# Swapping residues in a minibinder against a Natronoarchaeum DUF7344 protein

The target is a DUF7344 domain-containing protein from Natronoarchaeum.

Target sequence: MSEEYGSRGEQGDAERDDGPIEFDRLFSCLSTARRRYALYCIVETPATALSTTELVNELAALERRVSDEIPPRDEIELSLRHTHLPKLSSAGVIDYDPERSVVSYCGGRRADRWLARTMDAELDRPMD

Starting binder sequence: MSEEEERRALQEKLEQFRSIERKYEEALRSNVALDEEERRFYRFMLRDIRRRIRRLERKLARLR

Computed backbone of the complex, before any changes:
Amino acid sequence: MSEEYGSRGEQGDAERDDGPIEFDRLFSCLSTARRRYALYCIVETPATALSTTELVNELAALERRVSDEIPPRDEIELSLRHTHLPKLSSAGVIDYDPERSVVSYCGGRRADRWLARTMDAELDRPMD
Amino acid sequence: MSEEEERRALQEKLEQFRSIERKYEEALRSNVALDEEERRFYRFMLRDIRRRIRRLERKLARLR
């Protein structure tokens, strides 16, 4: 399945086999800020499935806090349902059920470590 | 609302973004366990936040 990897895009690092499939797909998927923010919202609810309606609300609130531009909510919802959730699911980091309109995090240990660092940095979480 | 309130809000956001920038710089400098792919992603994130910082700085300059 070299196209699972070999289409990693290449250029300075394309000719060799990729590292773990999960991370390359995660990297490609998360180069888009909205997809990163959506994943952060999902990860903060790790024990239960999150409805897509709740996700849109949390994502809109997060983008108002951390983005330098404020997108319309319906744009967030449309792109989330039609583009970003499918891409996150295809990458294997979430379980997305469009019929039940729920999502949950299912990333592995490497994704957990990466997300802990990037969430701490991007979300600027208050310690107290 | 007022120009003063807008300036304050932008400066607060700029401080927030610079805190994020420092966290990425430190992660790249001090984290011994990063593999090449993770380091590539952190370099991308650092370039991204720096671009956002420059955009905010330009907005502040226009406000006087």

All structures and binding effects described here are computed, and none has been measured.

## K13E

On the binder's first helix, K13 hydrogen-bonds to the backbone of target R65. What does reversing its charge do?

Predicted binding is greatly reduced, and the variant cannot be placed reliably on the target. Glutamate cannot donate lysine's hydrogen bond, and nearby target D68 may repel it.

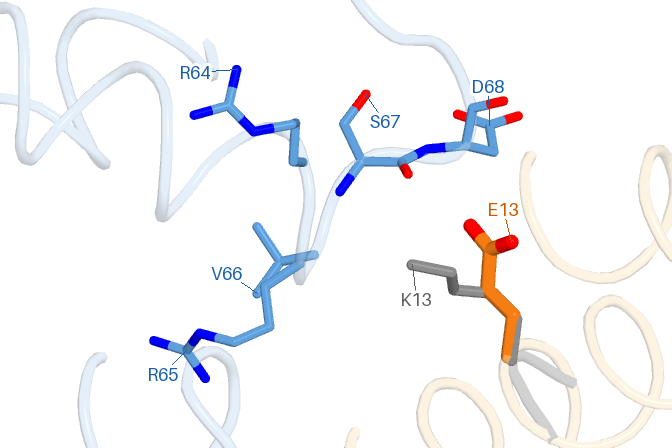
K13E overlaid on the baseline pose, with the old side chain gray, the new one orange and target residues R64 to D68 blue. Throughout, dashed lines are the polar contacts of just the one model drawn; only those that persist from model to model count as bonds in the text.

## Y24M

Binder Y24 rests against target A121. Can methionine do the same job?

The swap is predicted to be deleterious. No trustworthy pose emerges, but a flexible chain may cover this surface less well than a broad ring.

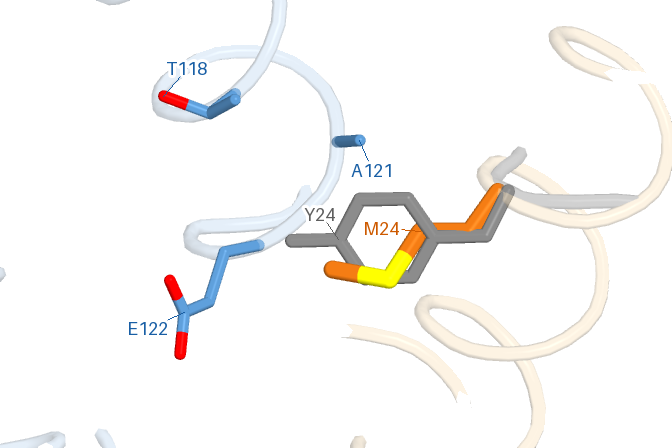
Y24M beside target T118, A121 and E122.

## F41D

On the binder's second helix, F41 nestles among target F27, L30, W114 and T118. How does aspartate fare there?

This variant is a poorer predicted binder, with an uncertain placement. Burying a charge in a largely hydrophobic pocket is probably costly, as is losing the ring.

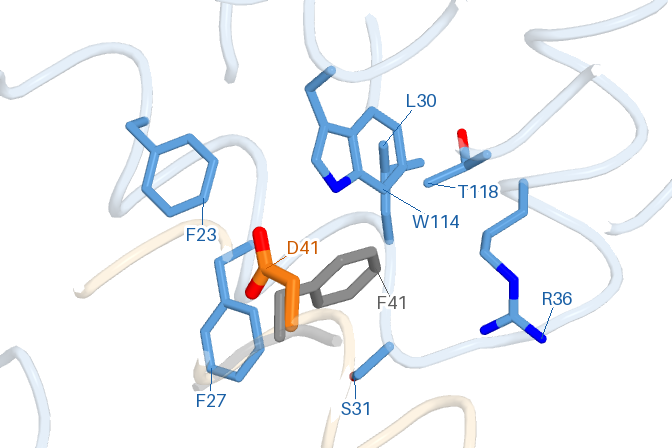
F41D overlaid on the baseline pose, near target F27, L30, W114 and T118.

## M45Y

Binder M45 lies against target R36 and E122. What happens when it becomes tyrosine?

Predicted binding is sharply reduced, and no dependable complex results. Methionine can bend to fit between its neighbors, whereas a rigid ring may be too bulky.

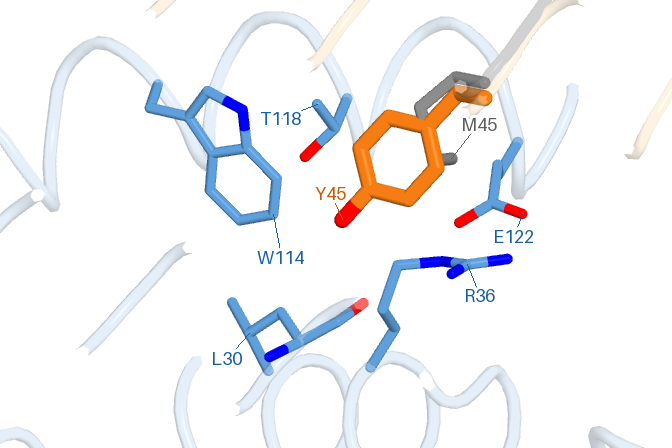
M45Y overlaid on the baseline pose, near target L30, R36, W114, T118 and E122.

## R52I

Binder R52 hydrogen-bonds to target Y37 but sits close to another positive residue, target R36. How does uncharged isoleucine compare?

It is predicted to be deleterious. I52 touches target D68, and binder E37 gains a salt bridge to target R110. Placing a branched hydrophobic group beside an acid, with the Y37 bond gone, may outweigh any relief from repulsion.

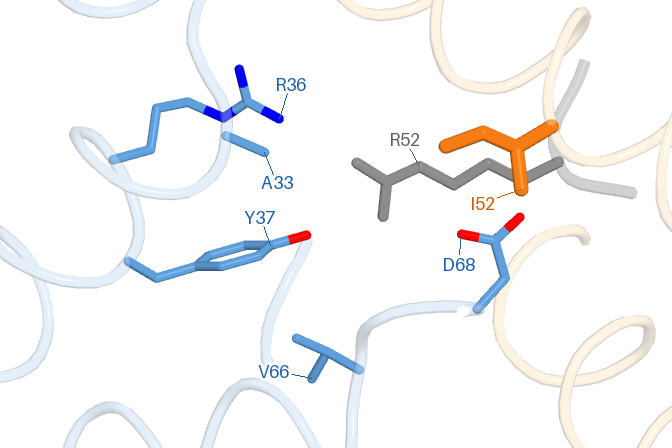
R52I with target R36, Y37 and D68.

## M45E

Binder M45 has both a base, target R36, and an acid, target E122, as neighbors. Does glutamate suit that setting?

The variant is a much poorer predicted binder and has no well-defined pose. Repulsion from target E122 and the cost of shedding water may both contribute. Together with M45Y, this suggests a site suited to a flexible, nonpolar chain.

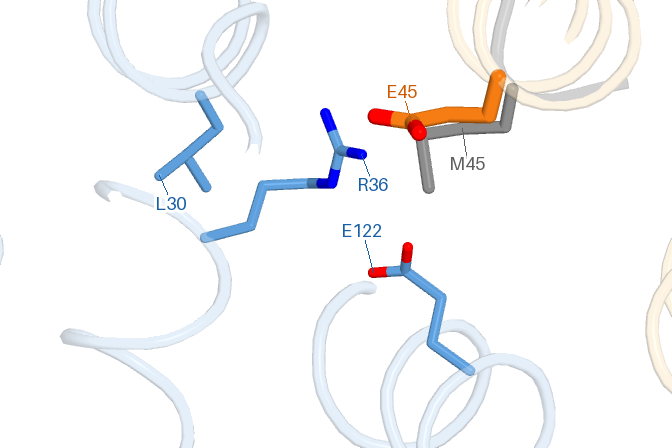
M45E overlaid on the baseline pose, near target L30, R36 and E122.

## F41E

Glutamate reaches farther than aspartate. Can it stand in for binder F41 among target F27, L30, W114 and T118?

The swap is predicted to be strongly deleterious, leaving the binding arrangement unresolved. Both acids lose to phenylalanine, which suggests that extra reach does not make a charge acceptable in this pocket.

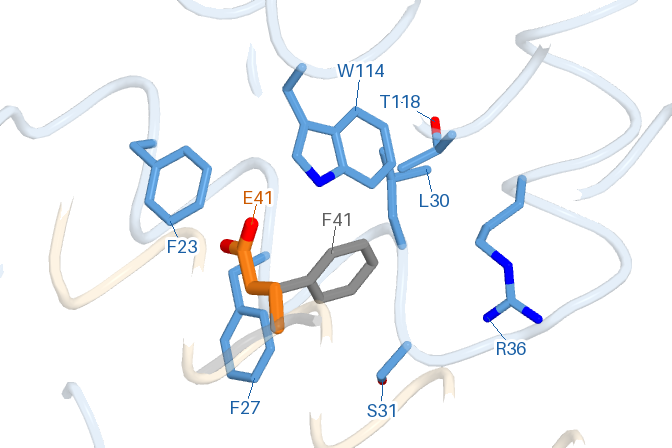
F41E overlaid on the baseline pose, near target F27, L30, W114 and T118.

## E15A

Binder E15, on the first helix, makes no lasting contact with the target. Does changing it to alanine matter?

Predicted binding is improved, and this variant replaces the starting design as the baseline. A15 makes no lasting contact either, so contacts do not explain the gain. Alanine's preference for helices is one possible cause.

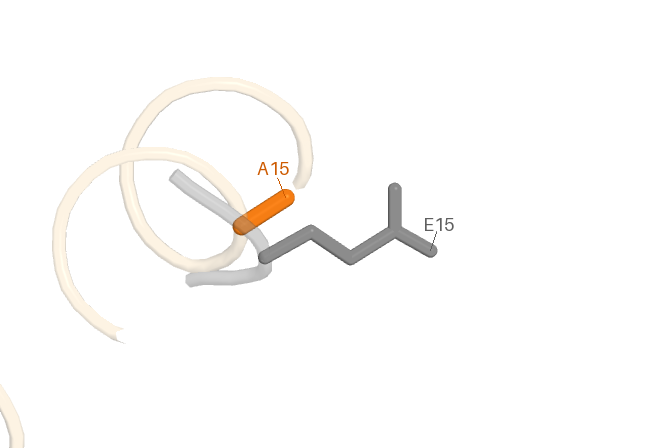
E15A, with no target residue close enough to be drawn.

## F44Y

Binder F44 leans on target F27 and S31. What does adding a hydroxyl to its ring do?

Predicted binding is reduced. Y44 stays against target S31 and hydrogen-bonds to its backbone, but leaves target F27, while binder E38 loses its salt bridge to target R113. The new bond apparently fails to repay those losses.

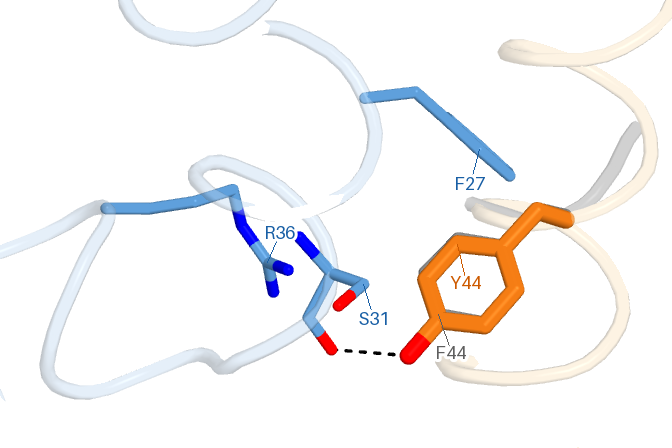
F44Y beside target F27, S31 and R36.

## R52A

Alanine removes both binder R52's hydrogen bond to target Y37 and its positive charge near target R36. What is the net effect?

The swap is predicted to be neutral, and the baseline keeps R52. A52 only grazes target D68. Arginine's benefit and cost may roughly cancel, which suggests that the R52I penalty comes from isoleucine itself.

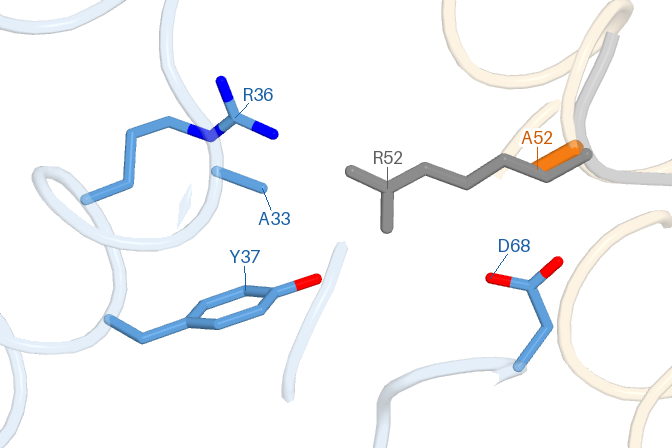
R52A with target A33, R36, Y37 and D68.

## E37K

Binder E37, early in the second helix, contacts target F23. Can lysine, also long but oppositely charged, take its place?

This variant is a far poorer predicted binder, with no reliable pose. The F23 contact alone does not explain so large an effect. Repulsion from target R110, which pairs with binder E37 in the R52I variant, is plausible.

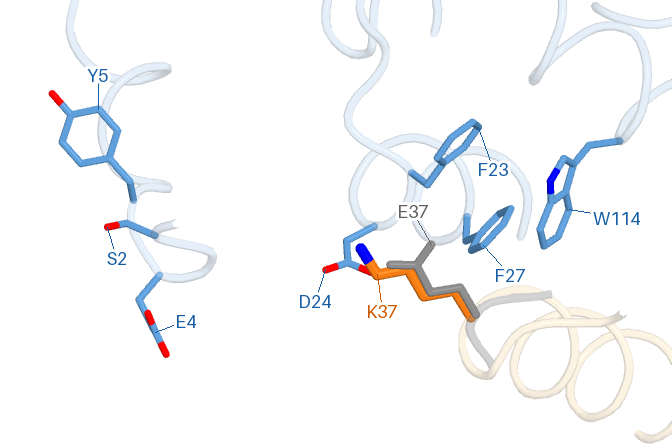
E37K overlaid on the baseline pose, near target F23, D24, F27 and W114.

## I20V

Binder I20 sits against target A121 and E122. What follows from shortening it by one carbon?

The swap is predicted to be deleterious. V20 keeps both partners and also touches target D124, while binder E37 comes near the like-charged target D24. Looser packing or that repulsion could be responsible, though the contacts do not settle it.

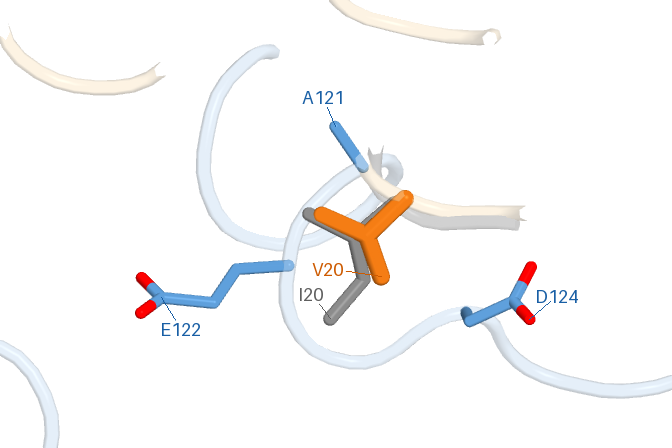
I20V beside target A121, E122 and D124.

## A9F

Binder A9, on the first helix, has no consistent target partner. What does a large aromatic side chain do here?

The variant is a better predicted binder, so A9F joins E15A in the baseline. F9 reaches target D68 and I70, probably extending the interface over a surface that alanine is too short to cover.

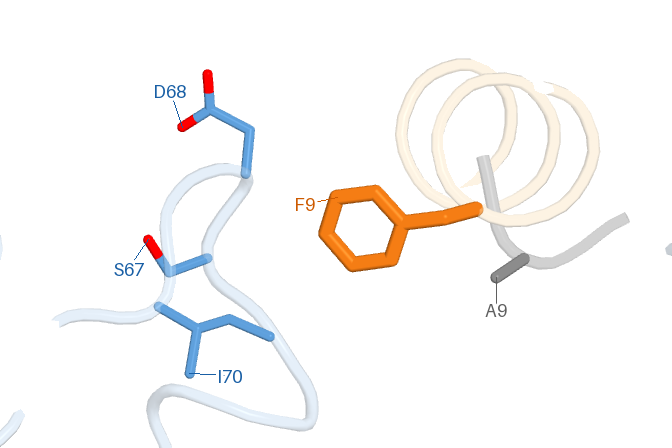
A9F with target S67, D68 and I70.

## E38D

Binder E38 lies against target R113 and W114 and forms a salt bridge with R113. How does a shorter acid perform?

The swap is predicted to be beneficial and enters the baseline. D38 forms salt bridges with target R110 and R113 and hydrogen-bonds to target W114. Binder Y24, E37 and Y42 also gain contacts with target R117, R110 and W114, respectively. The shorter chain seems to position its charge better and let the surrounding surfaces settle together.

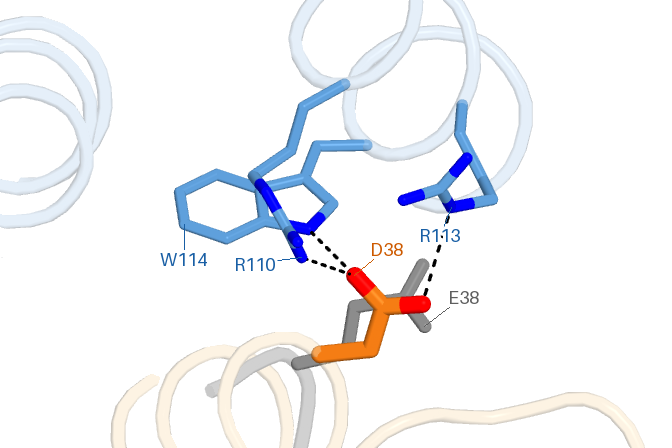
E38D beside target R110, R113 and W114.

## F41L

Leucine preserves the hydrophobic character of binder F41. Is that enough for the pocket formed by target F27, L30, W114 and T118?

Predicted binding is reduced. L41 retains target W114 and T118 but misses F27 and L30, and several binder contacts with target R117 and T118 rearrange. Taken with the acidic swaps, this suggests that the pocket needs bulk as well as hydrophobicity.

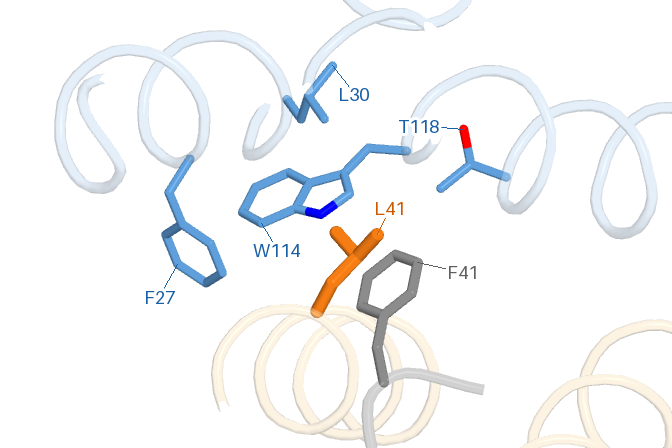
F41L among target F27, L30, W114 and T118.

## K13Q

In the current baseline, binder K13 hydrogen-bonds to the backbones of target R65 and S67 and lies along S67 and D68. Can uncharged glutamine substitute?

It makes a poorer predicted binder. Q13 keeps the bond to target R65 and touches V66 and S67, but loses the S67 bond and the D68 contact. Binder F9 also shifts from target D68 to I70, and binder Y24 leaves target R117 and T118. As with K13E, the likely lesson is that this acidic loop prefers a positive partner.

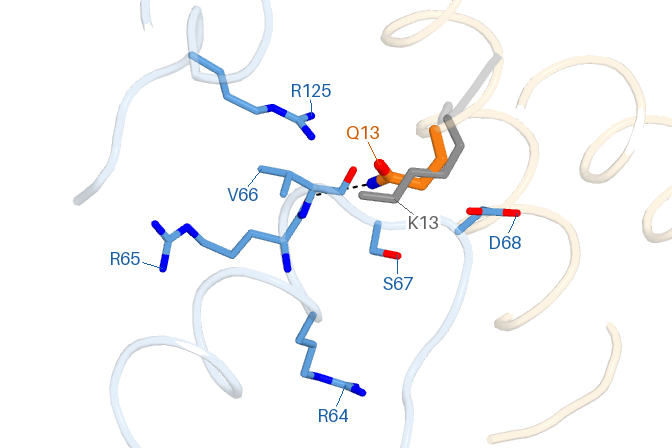
K13Q with target R64 to D68 and R125.

## Q16D

Binder Q16 only brushes target R65 and V66. Does an acid near that arginine make a difference?

Predicted binding is essentially unchanged, so the baseline keeps Q16. D16 finds no stable partner. Binder K13 loses its bond to the target S67 backbone, suggesting that this bond alone does not account for the K13Q result.

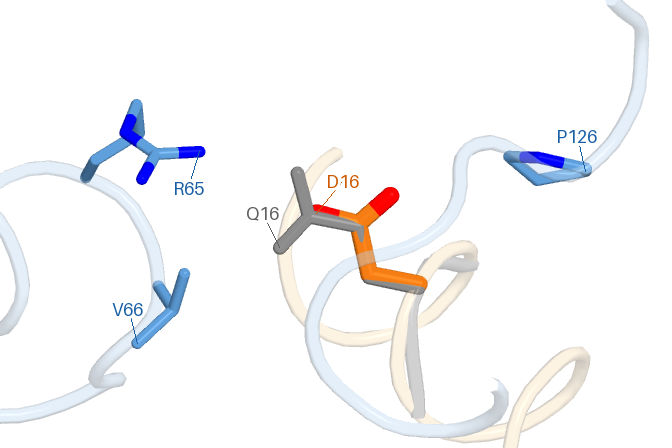
Q16D near target R65, V66 and P126.

## A9F, E15A and E38D together

The best design carries these three swaps and is a far better predicted binder than the start, with a confidently modelled interface.

Final binder sequence: MSEEEERRFLQEKLAQFRSIERKYEEALRSNVALDEEDRRFYRFMLRDIRRRIRRLERKLARLR

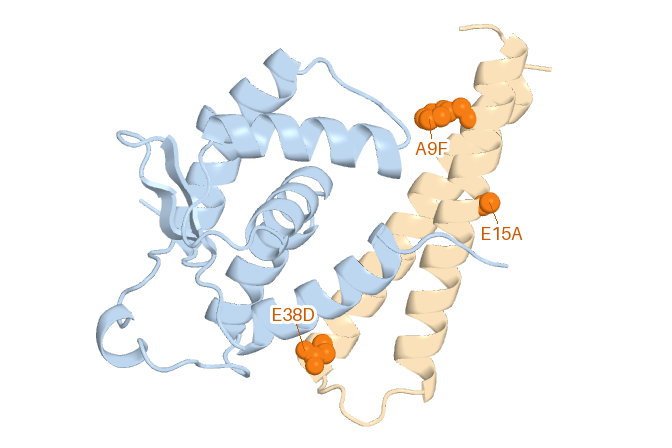
The final complex, with the target pale blue, the binder pale orange and side chains that differ from the start as orange spheres.

## What this target wants from a binder

At the center of the interface, the predictions favor closely fitting hydrophobic side chains. Binder F41 fills the pocket of target F27, L30, W114 and T118, supported by an unmodified phenyl ring at binder position 44 and a flexible methionine at 45. Binder I20 and Y24 cover the surface around target A121.

At the edges, they favor complementary charge: binder D38 and E37 beside the basic patch of target R110 and R113, and binder K13 along the loop containing target D68. Phenylalanine at binder position 9 adds contact with that loop. Alanine at 15 is favored without a steady contact, while 16 tolerates aspartate and 52 tolerates alanine.

In the binder, the predictions argue against acids at 13, 41 or 45, lysine at 37, glutamine at 13, tyrosine at 44 or 45, and isoleucine at 52. They also disfavor trimming the side chains at 20, 24 and 41, even when the replacement is hydrophobic.